Nanobody design against a large polyvalent protein associated domain-containing protein

The target was a large polyvalent protein associated domain-containing protein, possibly just one domain of it. The site centred on two stretches of strand, E14 to L17 and Y31 to F33. It also took in strand residues E68 and M69, helix residues D73 and N77, and loop residues K13, K19, N29, D63 and P70.

Target sequence: MGGEGRMKYKCIKEMCLPKCDGDGFEIPNEYGFVTVGSIWERDDGTSFIGGDVHLDSLNDDSDFGWLEMPLEDLRENFVLIE

Starting nanobody: QVQLQESGGGLVQPGGSLRLSCSASGSILDFPLMGWYRQALGKQRELVANIFIGGRANYIDSVKGRFTISRDNAKNMVYLQMNSLKPEDTAVYFCNAVRPTPDNPFSIDYYWGQGTQVTVSS

A model of the two together, with the target as the first chain:
Amino acid sequence: MGGEGRMKYKCIKEMCLPKCDGDGFEIPNEYGFVTVGSIWERDDGTSFIGGDVHLDSLNDDSDFGWLEMPLEDLRENFVLIE
Amino acid sequence: QVQLQESGGGLVQPGGSLRLSCSASGSILDFPLMGWYRQALGKQRELVANIFIGGRANYIDSVKGRFTISRDNAKNMVYLQMNSLKPEDTAVYFCNAVRPTPDNPFSIDYYWGQGTQVTVSS
């Protein structure tokens, strides 16, 4: 795991997603927004081929600390910036 | 599929107040996020305030403390109470509803009203 090799992404399409508690369960009627321009870092230390990607927030005011999604949704909603 | 109709706009002096209303043709419980945007002449449409289905609201800095968004889920209404109005608040105000697309939760559908004019002039 190389610390300087982590990929960073910028959100280019807004998303409105359910919020989850600390155990990963959706909280009824609680939603958050992923804003255009928000910055995220892919965690390659836990990623292997065939699964969802994991993104950690690099934003001070994000509704989400992390996101997980299929690779195709990463490609649709984000652009690689480094 | 939802239709949104704004009302309550008009001409008001600086320091005055207006209350905008947005009536939805169906249940707003289908829309986790609703809000108000505005567009001044020659400018891009900008967010003013939004409110989640659970009641959490957000405001842009220029309206904090002066505007209050609320939603009445039972009546399918969203409101924007606008106090201490300034000339820079002059714009067409649009009601907005947002939901995840049915087949892709990482995409969203937007629905817009036709807008109501607010003019703040001495």
């Amino acid at each position: 795991m190389g610390g300087e090799g982590r990929m960073k992404y910028k959100c280019i399409k807004e998303m409105c997603l359910p919020k989850c508690d600390g155990d990963g369960f959706e909280i009824p009627n609680e939603y958050g927004f992923v804003t255009v321009g928000s910055i995220w870092e892919r965690d390659d230390g836990t990623s292997f081929i065939g699964g969802d990607v994991h993104l950690d927030s690099l934003n001070d005011d994000s509704d989400f600390g992390w996101l997980e999604m299929p690779l195709e949704d990463l490609r649709e909603n984000f652009v690689l910036i480094e | 599929q939802v239709q949104l109709q704004e009302s309550g706009g008009g001409l008001v002096q600086p320091g005055g107040s207006l209350r905008l209303s947005c009536s939805a043709s169906g249940s707003i419980l289908d829309f986790p996020l609703m809000g108000w945007y505005r567009q001044a002449l020659g400018k891009q449409r900008e967010l003013v305030a939004n409110i989640f289905i659970g009641g959490r609201a957000n405001y842009i800095d220029s309206v904090k403390g002066r505007f209050t968004i609320s939603r009445d889920n039972a009546k399918n209404m969203v409101y924007l109470q606008m106090n201490s109005l300034k000339p820079e608040d002059t714009a067409v105000y649009f009601c907005n509803a947002v939901r995840p697309t049915p087949d892709n939760p990482f995409s969203i559908d937007y629905y817009w009203g036709q807008g109501t004019q607010v003019t703040v002039s001495s």

Numbering runs sequentially along each chain, with no antibody scheme. All structures and binding effects described here were computed, and none was measured.

At the start, the nanobody's CDR1 placed P32 on target Y31 and L33 on target F33. In CDR2, F52 lay against target Y31 and G32, and I53 against N29 and Y31. Binder R56 formed a salt bridge with target D63 and a hydrogen bond to the Y31 backbone, while sitting near the like charge of K19. In CDR3, F106 covered target M15, L17, M69, P70 and D73, I108 lay along E14 to C16, and Y110 hydrogen-bonded to E14. Each step altered the baseline, meaning the best design up to that point.

The first step, V98I in CDR3, raised computed binding. The valine had only grazed target C16, whereas isoleucine rested on the ring of target F33, and binder Y110 now also packed against target E14. One extra carbon probably let a branched side chain reach a nonpolar surface just beyond the range of valine. This variant became the baseline.

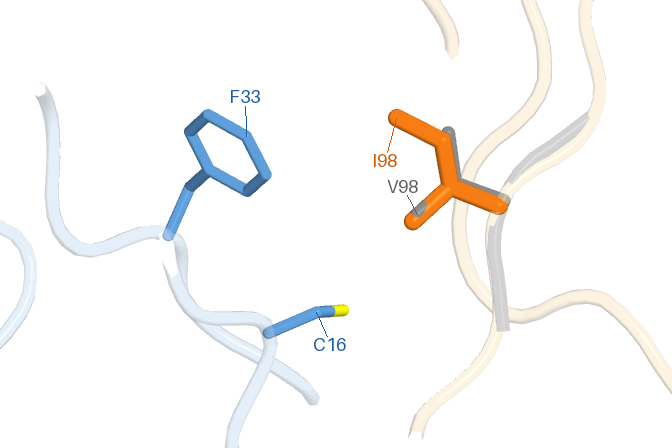
V98I beside target C16 and F33, with the old side chain in gray, the new one in orange and target residues in blue. Dashes in these pictures mark polar contacts in a single prediction; the text goes by what most predictions agree on, which may be fewer bonds.

With P32R in CDR1, computed binding fell sharply. Proline had been sitting against target C16 and Y31, and the arginine variant could not be placed on the target with confidence. A long, charged side chain was plausibly a poor replacement for a compact ring in this nonpolar spot.

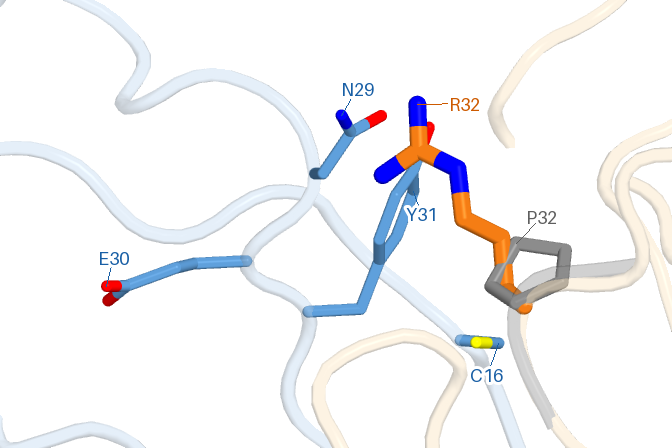
P32R laid onto the earlier design's pose, with target C16, N29, E30 and Y31.

G54F, in CDR2, came out far behind in the prediction. The glycine had been in marginal contact with target N29, and no reliable binding arrangement emerged with phenylalanine. The ring may have lacked room, or the loop may have needed a backbone shape that glycine adopts most easily.

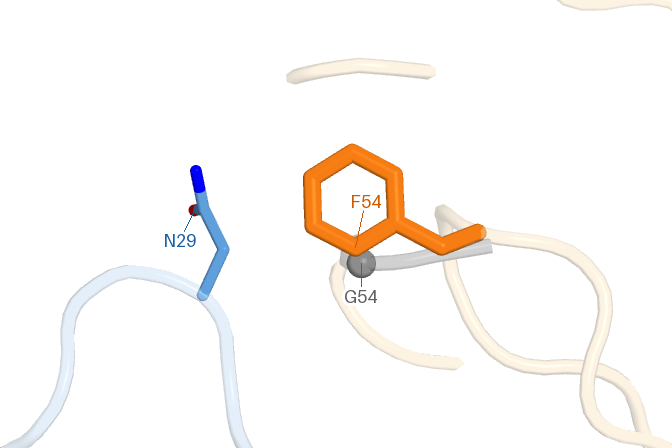
G54F next to target N29.

P105M in CDR3 left computed binding essentially unchanged. Proline had brushed target C16 and L17, while methionine reached over to target P18. Binder Y110 stopped packing on target E14, so the gain and the loss may have cancelled. The baseline kept its proline.

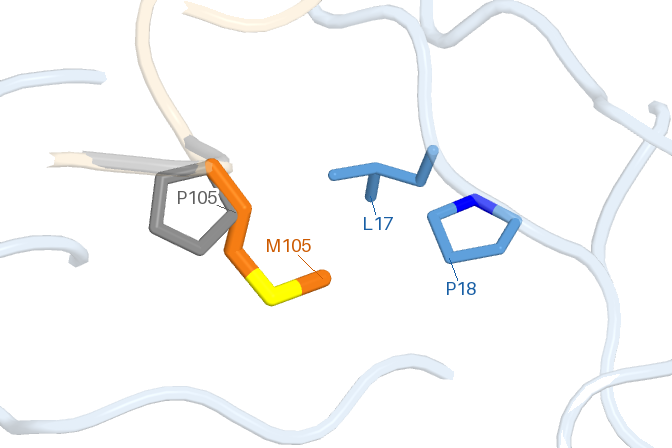
P105M with target L17 and P18.

At the same position, P105I was superior by the score and was carried forward. Isoleucine turned proline's light touch on target L17 into real packing. Both isoleucine and methionine are hydrophobic, so the difference seemed to lie in shape: the shorter, branched side chain settled on the leucine, whereas the longer one went to P18.

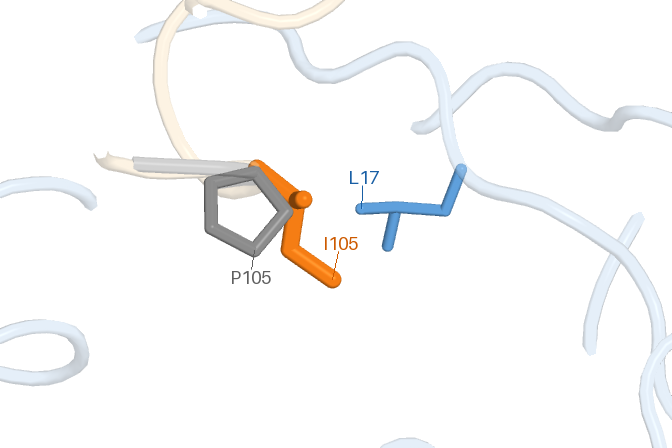
P105I against target L17.

The next step combined S107N/I108L/D109E in CDR3, and computed binding went up. Binder position 107, previously without a steady partner, now lightly touched target K13 and N77. L108 retained the packing along target E14, M15 and C16 but gave up isoleucine's contact with target F33. Position 109 had no lasting contact before or after. These small shifts did not explain the gain, and no single substitution could be credited. All three entered the baseline.

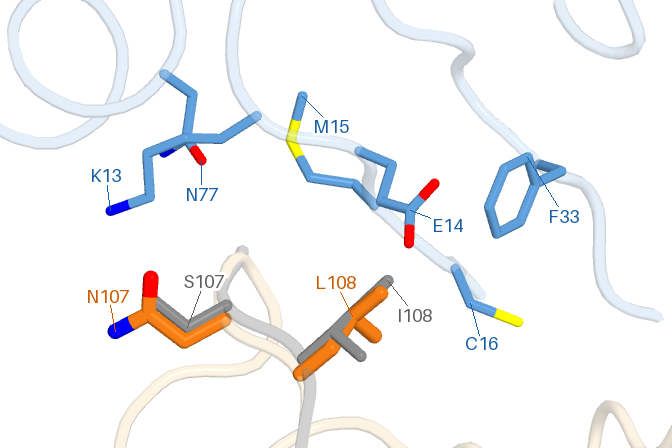
I108L and S107N among target K13, E14, M15, C16, F33 and N77.

L33F in CDR1 was markedly inferior by the score. Leucine had packed on target F33, and the binder's new phenylalanine kept that partner and added target C16. Nothing in the contacts accounted for the drop, though a rigid ring may have fitted the space less comfortably than leucine.

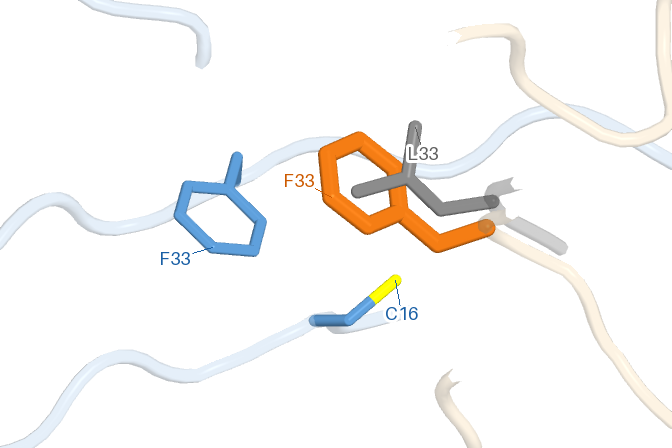
Binder substitution L33F with target C16 and F33.

P100G in CDR3 sent computed binding steeply down. The proline had made only glancing contact with target C16, yet the glycine variant had no dependable position on the target. Proline restricts the backbone and glycine frees it, so P100 may have mattered chiefly by holding CDR3 in shape.

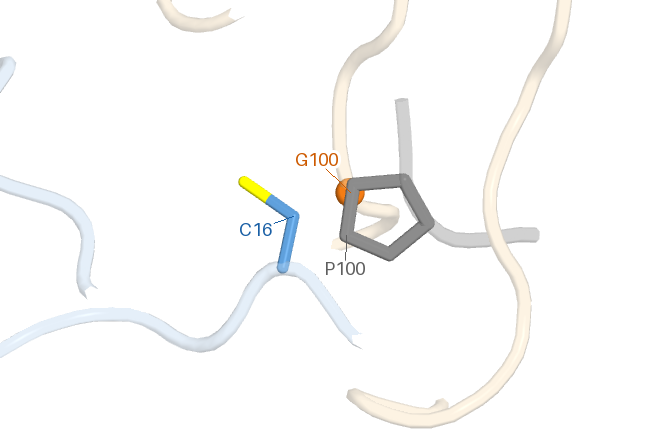
P100G near target C16.

For F52H in CDR2, the prediction put the variant well behind the baseline. Phenylalanine had lain over target Y31 and G32, but histidine packed on target F33 instead. Binder P32 picked up target C16, I53 left target N29, and R56 lost its hydrogen bond to the Y31 backbone while also moving away from K19. The smaller, more polar ring appeared to change how the whole loop was seated.

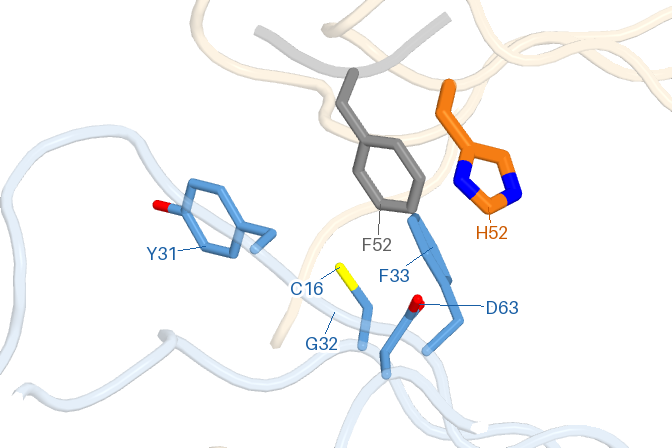
F52H with target C16, Y31, G32, F33 and D63.

I53L/N107F/Y110N, spanning CDR2 and CDR3, lowered computed binding by a wide margin. Binder L53 held on to target N29 but lost Y31, and N110 kept neither the hydrogen bond nor the packing that tyrosine had made with target E14. In return, binder F107 packed on target E76, and F106 gained a backbone hydrogen bond to target N77. The losses on the two strands probably outweighed these additions, although the substitutions were not tested separately.

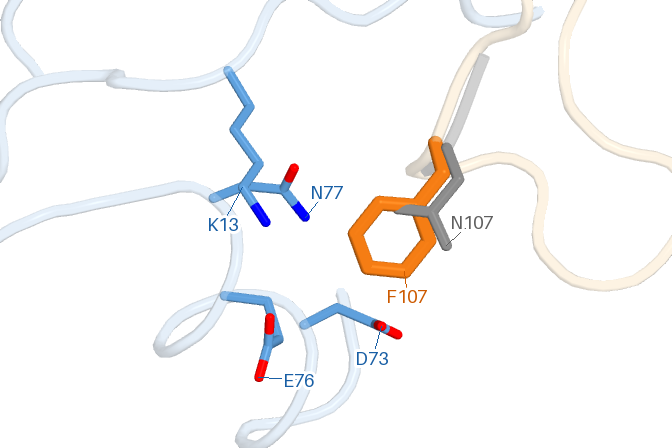
N107F with target K13, D73, E76 and N77.

L33Y/I53W/F106L altered all three CDRs and finished far behind in the prediction, with its placement on the target uncertain. It enlarged the binder residues facing target F33 and the N29 and Y31 pair, and shrank the one covering the patch around target M15, L17 and M69. Crowding at the first two or poorer filling at the third could have been responsible.

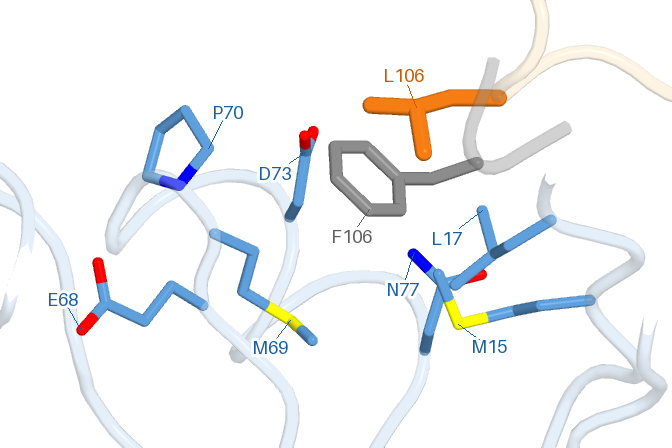
F106L with target M15, L17, E68, M69, P70, D73 and N77.

F52Y added a single hydroxyl in CDR2, and computed binding dropped heavily. Like histidine, tyrosine left target Y31 and G32 for target F33, and binder P32 again picked up target C16. Binder Y110 also lost its packing on target E14. Two different polar rings shifting the same way suggested that the surface over Y31 and G32 suited a purely nonpolar one.

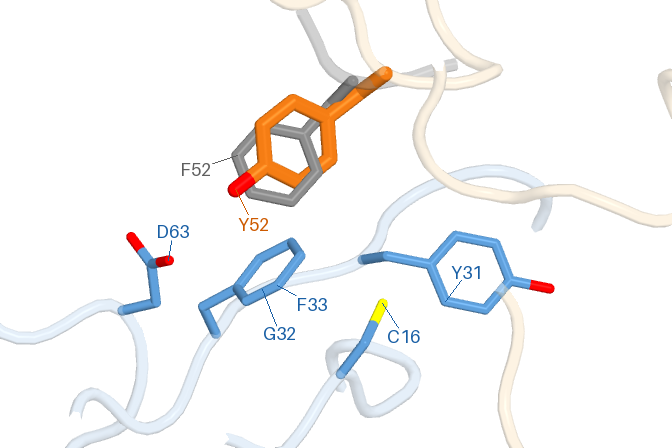
F52Y with target C16, Y31, G32, F33 and D63.

F106G in CDR3 was greatly inferior by the score, and the modelling no longer settled on a convincing complex. The phenylalanine had bridged target M15, L17, M69, P70 and D73, and glycine left nothing to cover this largely hydrophobic patch. As a lone substitution, it gave the clearest sign that F106 was an anchor, though added loop flexibility may also have contributed.

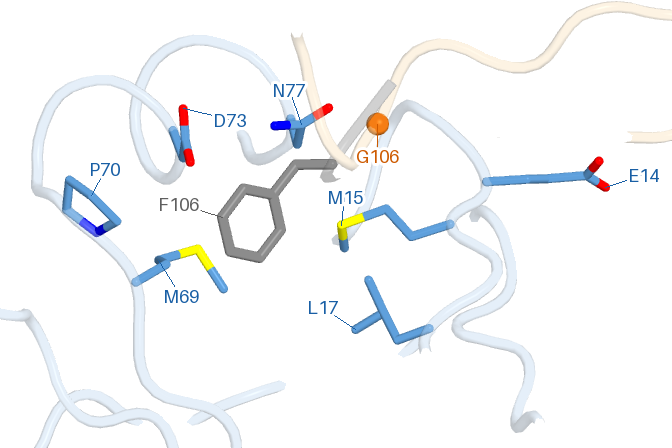
F106G with target E14, M15, L17, M69, P70, D73 and N77.

Under I53V/F106A/L108I, computed binding again went far down, and no trustworthy arrangement was found. Valine shortened the CDR2 side chain that had lain on target N29 and Y31, and alanine removed the CDR3 ring from the patch around target M69. Isoleucine along target E14 to C16 had been tolerated in earlier baselines, which made the missing ring the likeliest cause.

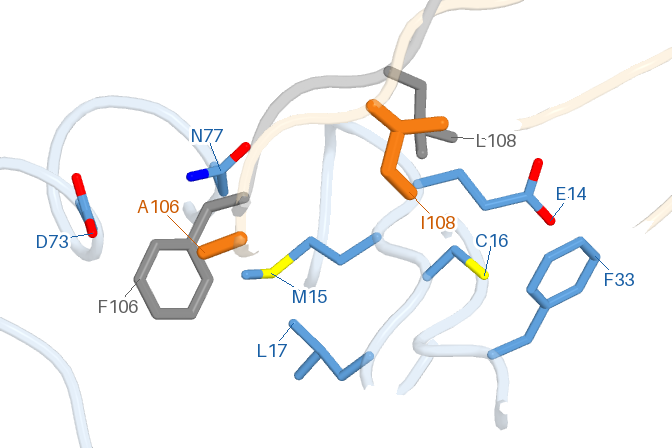
F106A and L108I with target E14, M15, C16, L17, F33, D73 and N77.

R56E/P100L/L108I came out a long way behind in the prediction, and its binding geometry was unresolved. Glutamate at binder position 56 would have relieved the repulsion from target K19, but would also have replaced the salt bridge to D63 with two opposing negative charges and given up the hydrogen bond to the Y31 backbone. The variant lacked the proline near target C16 as well, so the charge reversal could not be blamed alone.

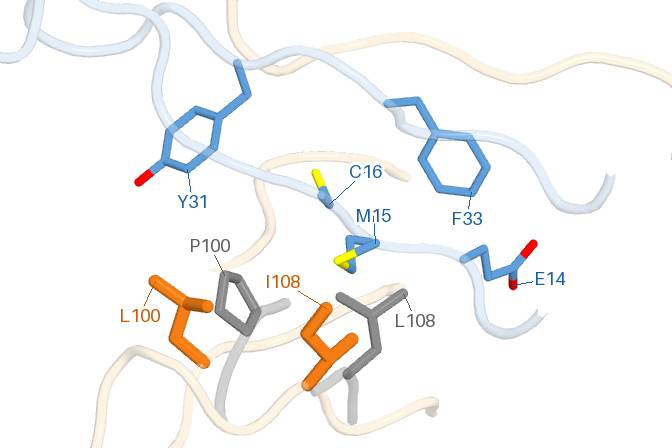
L108I and P100L laid onto the earlier design's pose, with target E14, M15, C16, Y31 and F33.

After G54T/N104Y/F106K, computed binding was much lower, with no credible fit to the target. The step replaced the CDR2 glycine beside target N29 and the CDR3 asparagine that hydrogen-bonded to target D73 in the baseline. It also put a charge where F106 had covered mostly nonpolar side chains. Any of the three could have been costly.

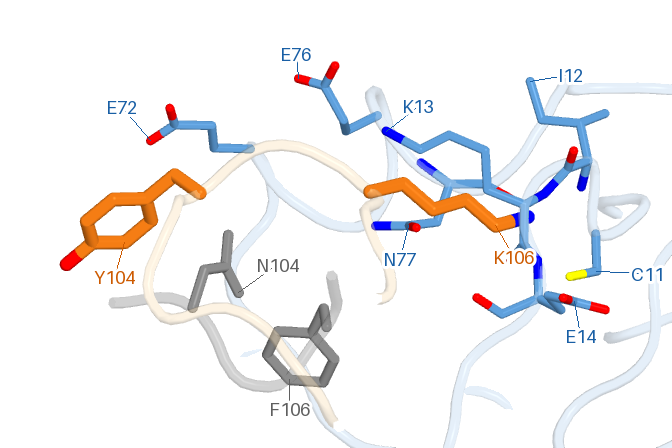
F106K and N104Y laid onto the earlier design's pose, with target C11, I12, K13, E14, E72, E76 and N77.

P32I in CDR1 proved strongly inferior by the score. Isoleucine kept proline's contact with target Y31 and added C16, which binder F52 now touched too, but binder I105 came off target L17. Since both a charged and a hydrophobic replacement had fared badly, proline's compact shape or fixed backbone was probably what suited this position.

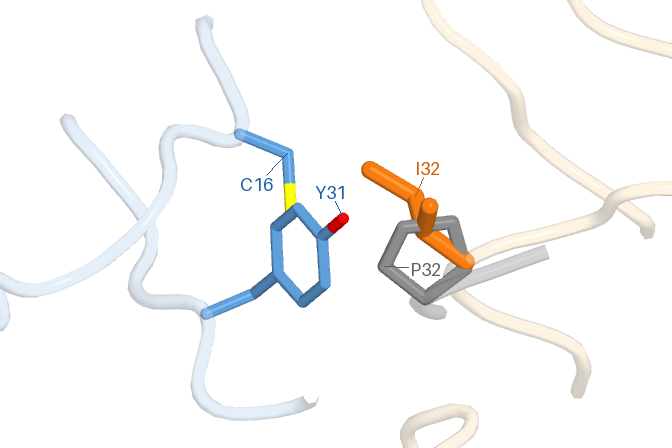
P32I with target C16 and Y31.

L29S, also in CDR1, came out about level in the prediction. Neither leucine nor serine made steady contact with the target, which was consistent with the indifference to size and polarity here. The baseline stayed as it was.

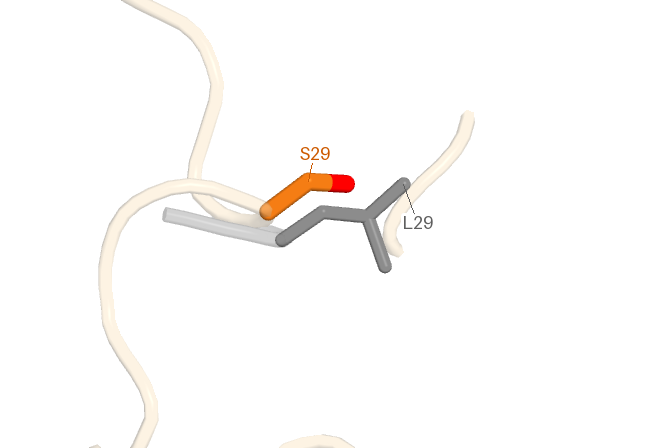
L29S, with no target residue close enough to be drawn.

With L33F/F52S/F106M, computed binding went down. The binder's new F33 spread over target C16, Y31, G32 and F33, while S52 only skimmed Y31. Binder P32 gained target C16, and framework residue Y37 packed against and hydrogen-bonded to target E14. However, M106 retained only target D73, binder N104 lost its bond to that residue, and I105 and Y110 stopped packing on target L17 and E14 respectively. The drop was smaller than for L33F alone, perhaps because serine made room for the new ring, but much of the CDR3 grip was gone.

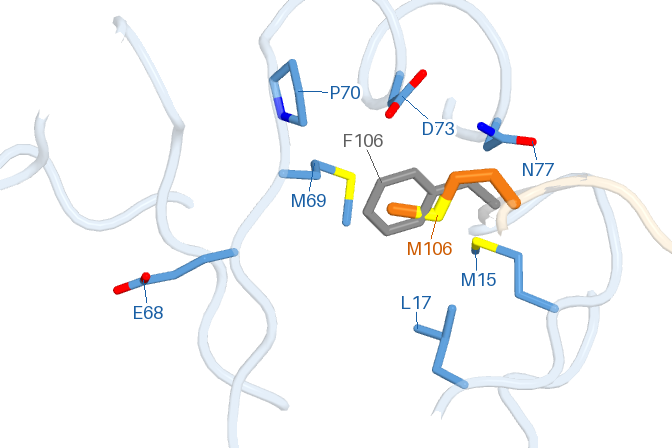
F106M with target M15, L17, E68, M69, P70, D73 and N77.

The best design overall carried V98I/P105I/S107N/I108L/D109E, all in CDR3. It came out far ahead of the starting nanobody in the prediction, and its interface was modelled with confidence.

Final nanobody: QVQLQESGGGLVQPGGSLRLSCSASGSILDFPLMGWYRQALGKQRELVANIFIGGRANYIDSVKGRFTISRDNAKNMVYLQMNSLKPEDTAVYFCNAIRPTPDNIFNLEYYWGQGTQVTVSS

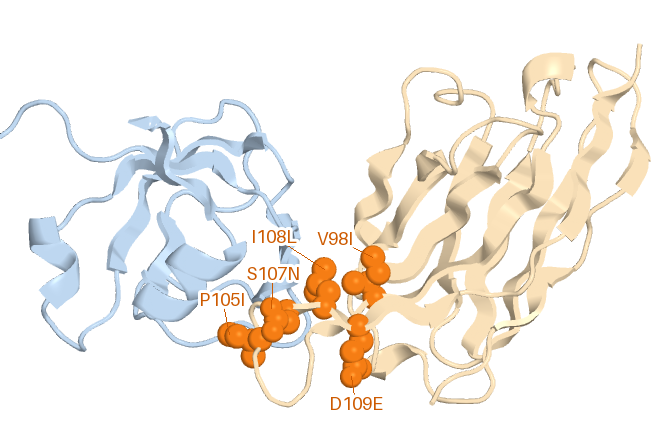
The final complex, with the target in pale blue, the binder in pale orange and the side chains that differ from the start as orange spheres.

The predictions favored a binder that covered both strand segments of this target with closely fitted nonpolar side chains. In CDR3, that meant phenylalanine at 106 on the patch around target M15, L17, M69 and P70, isoleucine at 105 on target L17, isoleucine at 98, and an aliphatic residue at 108 along target E14 to C16. On the target's Y31 to F33 strand, they favored binder P32, L33, F52 and I53. The polar contacts retained in the best design were binder R56 with target D63 and the Y31 backbone, N104 with target D73, and Y110 with target E14, although none was tested alone.

The changes to avoid, by the same predictions, were removing the ring at binder position 106, putting a polar ring at 52, enlarging 33 or 54, and replacing the prolines at 32 and 100. Extra contacts did not by themselves raise computed binding, and the clearest gains came from modest hydrophobic substitutions that turned a light touch into packing while leaving the existing anchors in place.